The binder covers a largely hydrophobic surface on a nucleotidyltransferase domain-containing protein from a Deltaproteobacteria bacterium. The site takes in a β-strand and two helical patches, each with exposed phenylalanines and charged residues nearby.

Target sequence: MLRVHPLSRCASRHRSRRCLLGCPGPGGPACRGEDSSVGEDSAPSRAVARWLARRLPALLRRYGVEAAYLFGSWARGEADRLSDIDLIVVARSRRPFVDRFRDFPELLRAPAGIELLIYTPDEFARLRRTNRFVRHVLREAKRVV

Starting binder: RRRELIQQIREIIAQLRRFAREFRRELARARSREEARALIRMFRQQIRFFLQELRYNIRQLRQ

The two are predicted to dock like this:
């Protein structure tokens, strides 16, 4: 985009907030200059970001989940205002896969669209060993709990 | 490697079929419009994930 300087050879656009190896922290004017949150449709929601950082881990601990991983655009630092939350939850359940969301009603009230993939610990352990796509997703994922 | 990828694709399709059967069963048992809407929403989201997984494996065949 308007980043005319290729010093951003470092990782993702999210990491390019240090594009000159010294850019200020996230959302600094220098890194988001002309193309960032102008009009607010291109910037990720601050309410969603706060919910992910504060409320989500607390909810997951209260539910007693074994682990949870944020993936997709939010994990890559590429989220915009319309981005869904992509979340893997590892928790014991006797419900069929399609029905497990019923144990997590507060997650369905997230401040953005949410995609929940809920696996039992045994299922997740198997997927990590055998499923190429799950392994790919987990390389970029951020552990929430 | 090629056989492993084809096997993964077949497994994804089998998972989709099982998921669709489970979804139809649970939708028929929904007791309210709100419950049915939640099930449909979750179904769409899970289908999106299966499709992403499928595309990933198809791309690997080209590499």
């Amino acid at each position: 985009m308007l980043r005319v300087h290729p010093l951003s050879r470092c990782a993702s656009r999210h990491r390019s907030r240090r594009c000159l190896l010294g850019c200020p922290g996230p959302g600094g004017p220098a890194c988001r200059g002309e193309d960032s949150s102008v009009g607010e449709d291109s910037a990720p929601s601050r309410a969603v970001a706060r919910w992910l950082a504060r409320r989500l881990p607390a909810l997951l601990r209260r539910y007693g989940v074994e682990a949870a991983y944020l993936f997709g655009s939010w994990a890559r630092g590429e989220a915009d205002r319309l981005s869904d939350i992509d979340l893997i939850v590892v928790a014991r359940s006797r419900r069929p896969f399609v029905d497990r969301f019923r144990d997590f009603p507060e997650l369905l009230r997230a401040p953005a669209g949410i995609e929940l993939l809920i696996y039992t610990p045994d299922e997740f352990a198997r997927l990590r060993r055998t499923n190429r796509f799950v392994r790919h997703v987990l390389r970029e994922a951020k552990r929430v709990v | 490697r090629r056989r492993e990828l084809i096997q993964q694709i077949r497994e994804i399709i089998a998972q989709l079929r099982r998921f669709a059967r489970e979804f139809r069963r649970e939708l028929a048992r929904a007791r309210s419009r709100e419950e049915a809407r939640a099930l449909i929403r979750m179904f769409r989201q899970q289908i999106r994930f299966f499709l992403q997984e499928l595309r990933y494996n198809i791309r690997q065949l080209r590499q």

The binder is a two-helix miniprotein of 63 residues, so any higher residue number belongs to the target. Its second helix runs from the target's Phe97–Arg102 patch, across the Ile114–Tyr119 strand, to the patch around Phe133. Its first helix reaches both patches. All structures and binding outcomes described here are computed, not measured. Each variant is compared with the baseline, the best design up to that point.

## Leu39→Lys

Binder Leu39, in the second helix, rests against the target's Phe101. Replacing it with lysine gives a predicted gain and a new baseline. Lys39 lies against Val98 and forms a salt bridge with Asp99, probably suiting a spot where hydrocarbon and charge sit side by side. Nearby, binder Arg41 gains a hydrogen bond to the Ile114 backbone, and Gln45 replaces Gln46 as the partner of the Leu116 backbone.

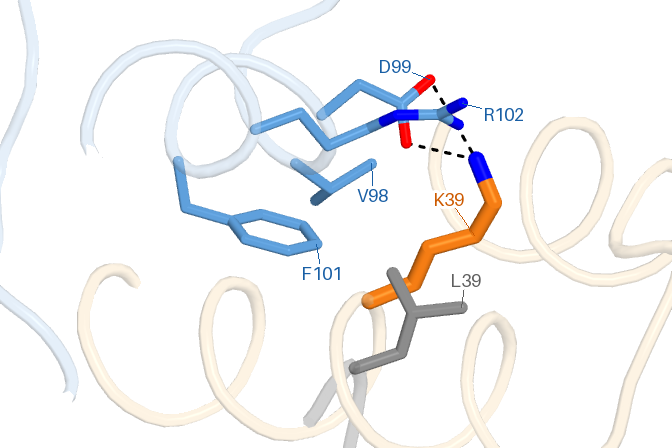
Leu39→Lys, with the old side chain gray, the new one orange, and target Val98, Asp99, Phe101 and Arg102 blue. Only one of the repeated predictions is pictured each time, with dashes for its possible hydrogen bonds; the text counts only contacts that most of the models share.

## Gln45→Val and Tyr56→Gln

Gln45 hydrogen-bonds to the target strand's backbone at Ile114 and Leu116, while Tyr56 lies against Arg132, Phe133 and His136. The pair brings a large predicted loss and is dropped. The binder can no longer be placed reliably. Losing either the hydrogen bonds or the aromatic ring could be responsible.

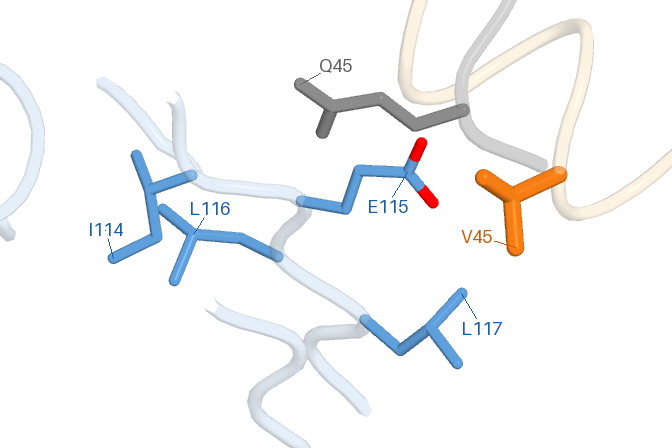
Gln45→Val beside target Ile114, Glu115, Leu116 and Leu117.

## Arg41→Lys and Gln46→Phe

Arg41 bonds to the target's Ile114 backbone, and Gln46 touches Phe97 and hydrogen-bonds to Tyr119. This variant underperforms in silico, so the baseline stands. Lys41 only grazes Ile114, and Phe46 meets Phe97 and Leu117 but cannot hydrogen-bond to Tyr119. The added hydrophobic contact apparently fails to repay the lost polar ones.

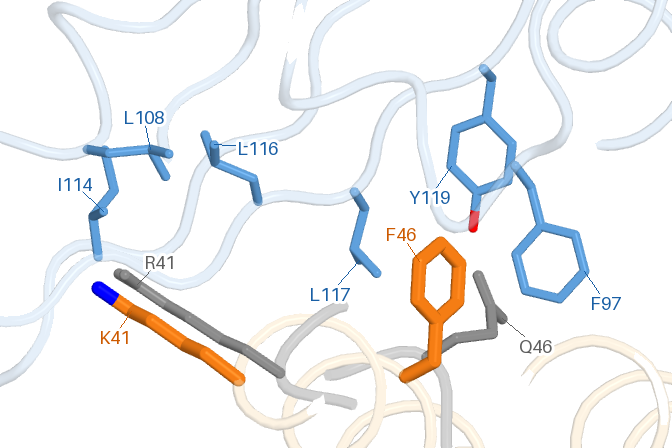
Gln46→Phe and Arg41→Lys near target Phe97, Ile114, Leu117 and Tyr119.

## Gln8→Asp and Tyr56→Phe

Gln8, in the first helix, hydrogen-bonds to the target's Arg132, which Tyr56 also touches along with Phe133 and His136. The variant is predicted to bind more tightly, and both edits are kept. Asp8 forms a salt bridge with Arg132, while Phe56 retains the tyrosine's partners. The charge pair is a plausible source of the gain, though the edits are not separated, and the hydroxyl looks dispensable.

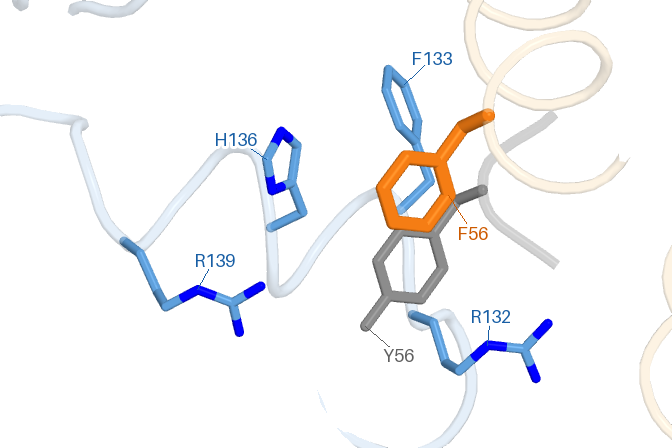
Tyr56→Phe beside target Arg132, Phe133 and His136.

## Met42→Ala and Gln45→Thr

Midway along the second helix, Met42 contacts the target's Val98 and Phe101, and Gln45 bonds to the strand's backbone. Shortening both yields a predicted gain that is carried forward. Ala42 keeps only Val98, while Thr45 hydrogen-bonds to Glu115 and sits against Leu117. Threonine's hydroxyl and methyl may match that polar and hydrophobic pair, although either edit could account for the improvement.

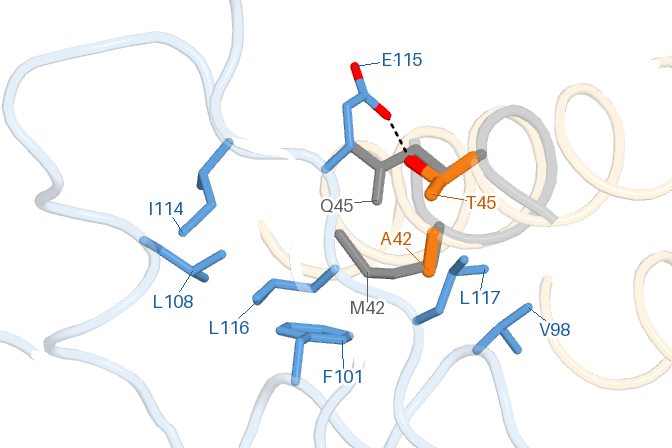
Gln45→Thr and Met42→Ala near target Val98, Phe101, Glu115 and Leu117.

## Phe19→Met

Phe19 reaches from the first helix to the target's Phe97 and Val98. With methionine there, the design is predicted to bind far more weakly and is set aside. Met19 touches only Phe97, and binder Asn57 loses a hydrogen bond to Arg132. New contacts from binder Glu4 and Phe43 do not make up the difference. A rigid ring probably fits against Phe97 better than a flexible chain.

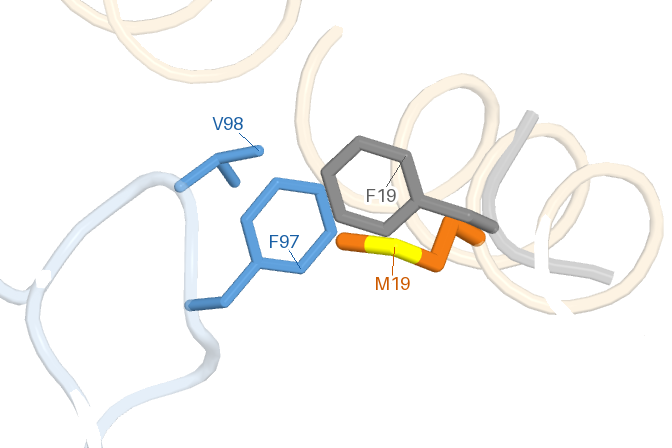
Phe19→Met beside target Phe97 and Val98.

## Gln46→Phe

Gln46, still touching the target's Phe97 and bonded to Tyr119, is now edited alone. The predicted loss is large, and glutamine stays. Phe46 merely brushes Leu117, suggesting that it gives up the hydrogen bond without finding a snug fit in return.

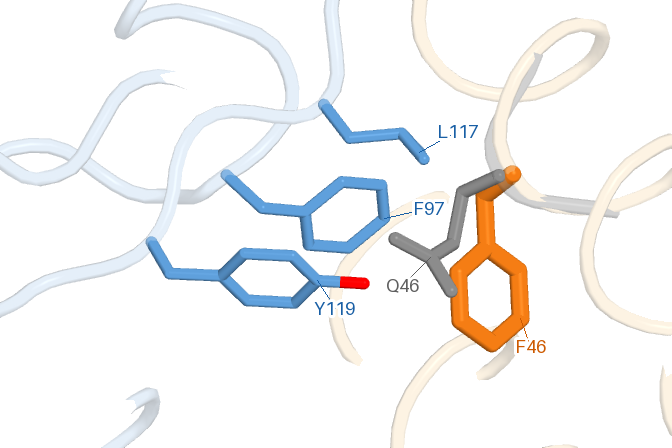
Gln46→Phe near target Phe97, Leu117 and Tyr119.

## Arg31→Phe and Gln46→Tyr

Arg31, in the binder's loop, sits near the similarly charged Arg102 of the target, and Gln46 engages Phe97 and Tyr119. Predicted binding is essentially unchanged, and neither edit is adopted. Phe31 makes no lasting target contact. Tyr46 lies against Phe97, Leu117 and Tyr119 and hydrogen-bonds to the Ile118 backbone. Position 46 may therefore accept a ring that can also hydrogen-bond, though the loop edit clouds the comparison.

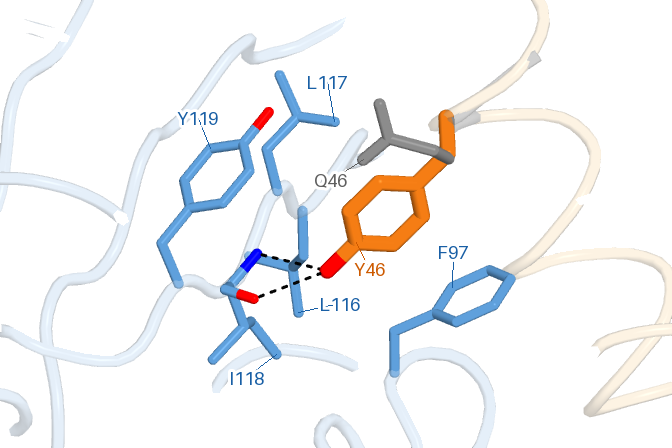
Gln46→Tyr among target Phe97, Leu117, Ile118 and Tyr119.

## Leu5→Lys and Phe56→Val

Leu5 lightly touches the target's Arg132, while Phe56 covers Arg132, Phe133 and His136. In silico the variant underperforms badly and is discarded. No dependable binding arrangement emerges. Valine may be too small to cover that patch, and Lys5 may be repelled by Arg132.

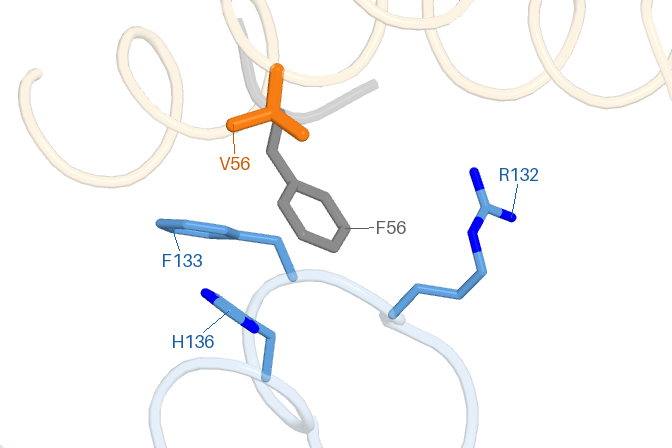
Phe56→Val laid onto the earlier design's pose, with target Arg132, Phe133 and His136.

## Lys39→Arg and Glu53→Ile

Lys39 contacts the target's Val98 and Asp99, and Glu53 hydrogen-bonds to Asn131 while leaning on Phe133. A large predicted loss leaves the baseline in place. The modelled complex is too uncertain to read contacts from. Arginine preserves the charge whereas isoleucine's side chain cannot hydrogen-bond, so position 53 is the likelier cause, though this is unproven.

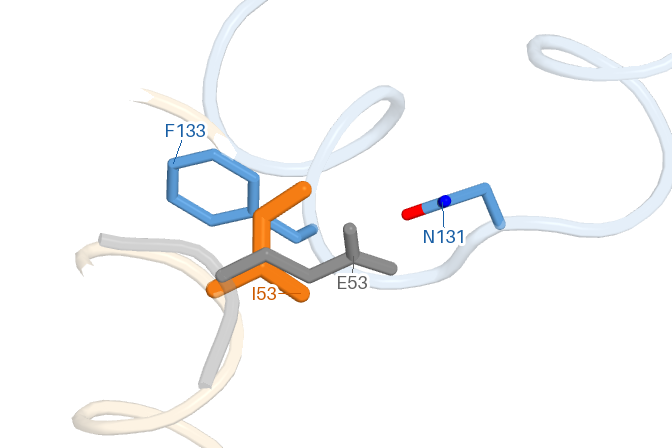
Glu53→Ile superimposed on the earlier design's pose, with target Asn131 and Phe133.

## Asn57→Leu

Asn57, late in the second helix, hydrogen-bonds to the target's Arg132. The leucine variant is predicted to bind more weakly and is not kept. Leu57 still touches Arg132, but without the bond, and binder Phe49 loses contact with target Val137. A polar partner for the arginine seems preferable here.

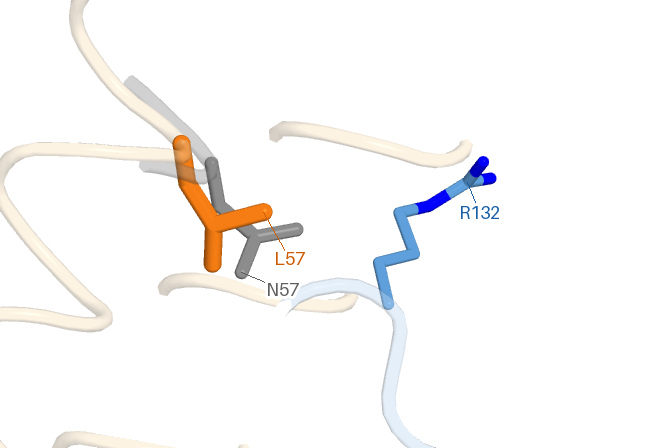
Asn57→Leu beside target Arg132.

## Thr45→Ile and Phe56→Met

Thr45 bonds to the target's Glu115 and touches Leu117, and Phe56 sits on the Phe133 patch. Together the edits cause a large predicted loss, so both are dropped. The new side chains keep the same neighbours, but the Glu115 hydrogen bond disappears, as does binder Phe49's contact with Val137. Hydrophobic contact alone seems a poor substitute for the hydroxyl, the ring, or both.

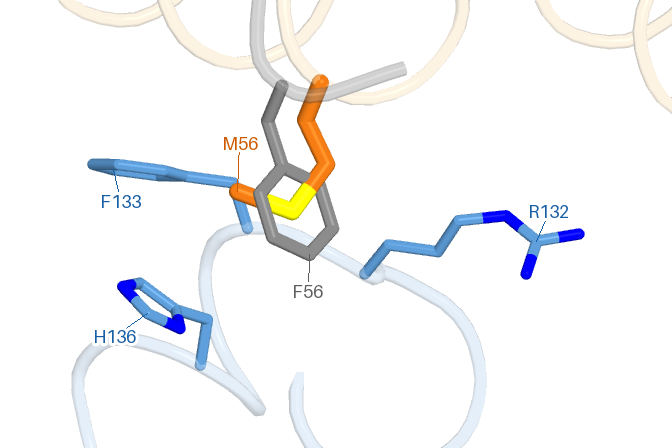
Phe56→Met beside target Arg132, Phe133 and His136.

## Glu35→Asp and Ala38→Met

Early in the second helix, Glu35 forms a salt bridge with the target's Arg102, close to the acidic Asp99, and Ala38 touches Phe101. This variant outperforms the baseline in silico and replaces it. Asp35 has the same charged neighbours, while Met38 contacts both Phe101 and Leu108. Burying more hydrophobic surface is a likely explanation, but the shorter acid may contribute too.

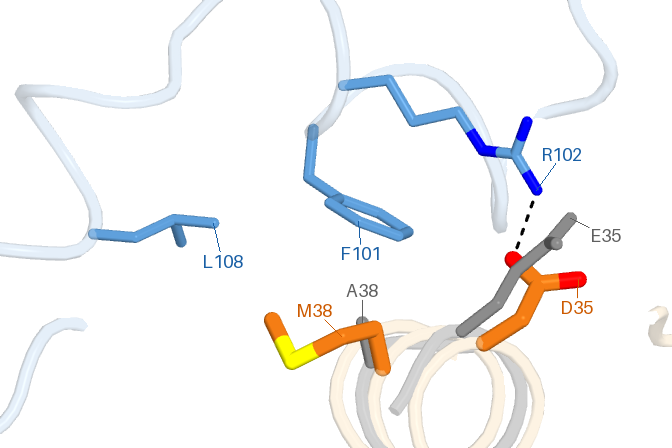
Glu35→Asp and Ala38→Met near target Phe101, Arg102 and Leu108.

## Glu11→Asn and Gln15→Asp

Neither Glu11 nor Gln15, both in the first helix, contacts the target consistently. The prediction comes out about level, and the baseline is retained. The replacements also stay clear of the target, which presumably explains the indifference.

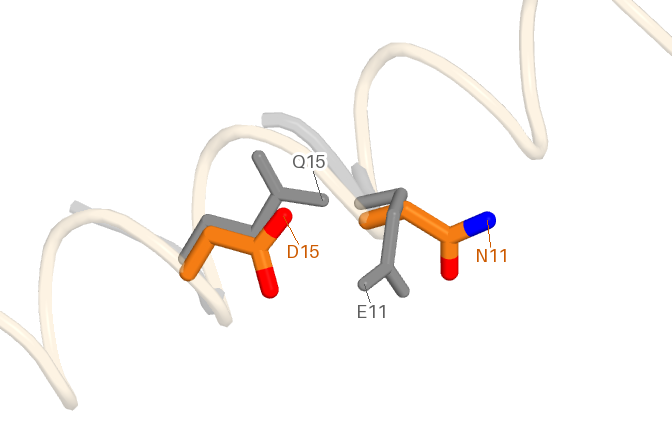
Glu11→Asn and Gln15→Asp, with no target residue close enough to draw.

## Leu5→Ile and Gln60→Glu

Leu5 and Gln60, near opposite ends of the binder chain, each skim the target's Arg132. There is no appreciable predicted change, and the edits are left behind. Ile5 remains marginal, while Glu60 forms a salt bridge with Arg132. That bridge may add little because binder Asp8 already pairs with the arginine.

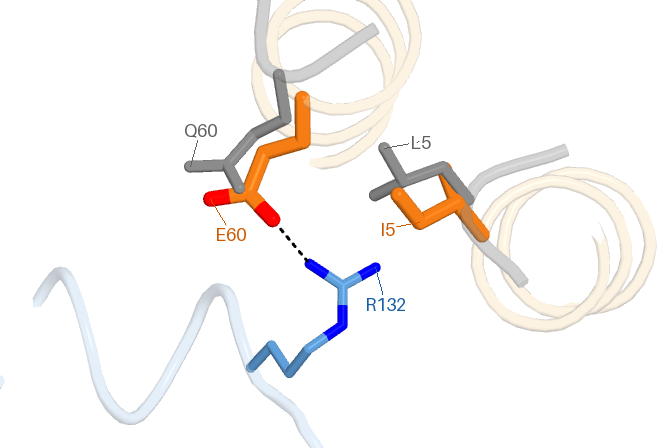
Gln60→Glu and Leu5→Ile around target Arg132.

## Thr45→Lys and Glu53→Gln

Thr45 engages the target's Glu115 and Leu117, and Glu53 meets Asn131 and Phe133. The variant is predicted to bind much more weakly and is rejected. Lys45 bonds to the Ile114 backbone but gives up Leu117 and the hydrogen bond to Glu115, while Gln53 keeps the glutamate's contacts. Binder Phe49 loses Val137, and Asn57 loses its bond to Arg132. A poorer fit on the strand, or the removal of negative charge near Arg132, could be the cause.

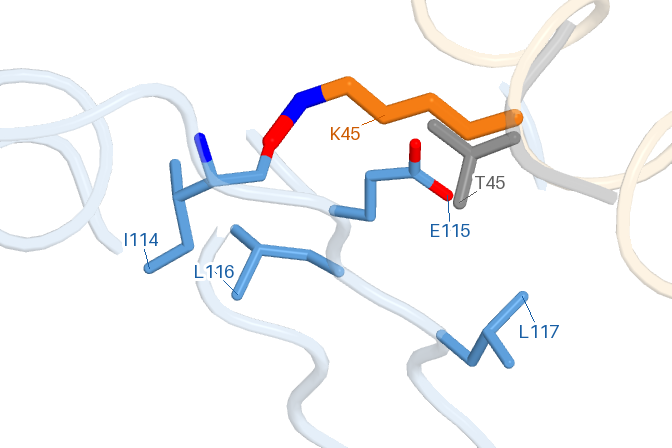
Thr45→Lys beside target Ile114, Glu115, Leu116 and Leu117.

## The resulting design

The best design combines Gln8→Asp, Glu35→Asp, Ala38→Met, Leu39→Lys, Met42→Ala, Gln45→Thr and Tyr56→Phe. It shows a large predicted gain over the start, with a confidently modelled interface.

Final sequence: RRRELIQDIREIIAQLRRFAREFRRELARARSREDARMKIRAFRTQIRFFLQELRFNIRQLRQ

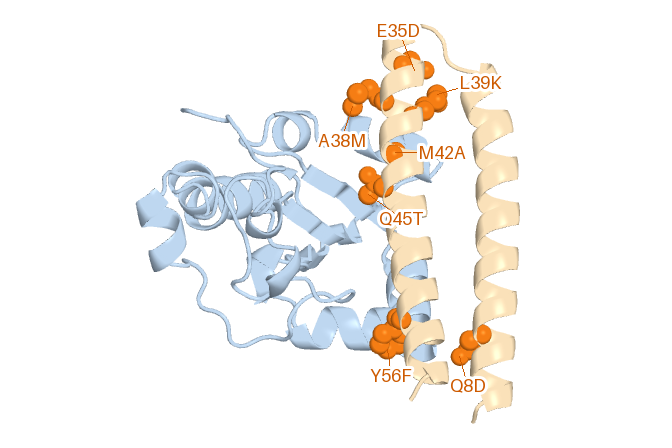
The whole final complex, with the target pale blue, the binder pale orange, and side chains that differ from the start as orange spheres.

## What this target wants

The predictions favor aromatic rings against the target's phenylalanines, with binder Phe19 on Phe97 and Phe56 on Phe133 and His136. Binder Phe49, never edited, sits among Phe71, Leu117, Phe133, Val134 and Val137. Around the target's Phe101, the favored combination is methionine at 38 reaching Leu108, alanine at 42, lysine at 39 for Asp99, and an acid at 35 for Arg102.

Along the strand, the models favor side chains that hydrogen-bond: Arg41, Thr45 and Gln46, with tyrosine apparently tolerated at 46. The unedited Arg48 adds a salt bridge to target Glu115. At the target's Asn131 and Arg132, they favor the polar set of Asp8, Glu53 and Asn57, and a further acid at 60 brings no evident benefit.

The clearest things to avoid, each a predicted loss on its own, are methionine at 19, phenylalanine at 46 and leucine at 57. Paired edits argue less directly against a nonaromatic residue at 56, against valine, isoleucine or lysine at 45, and against giving up the glutamate at 53.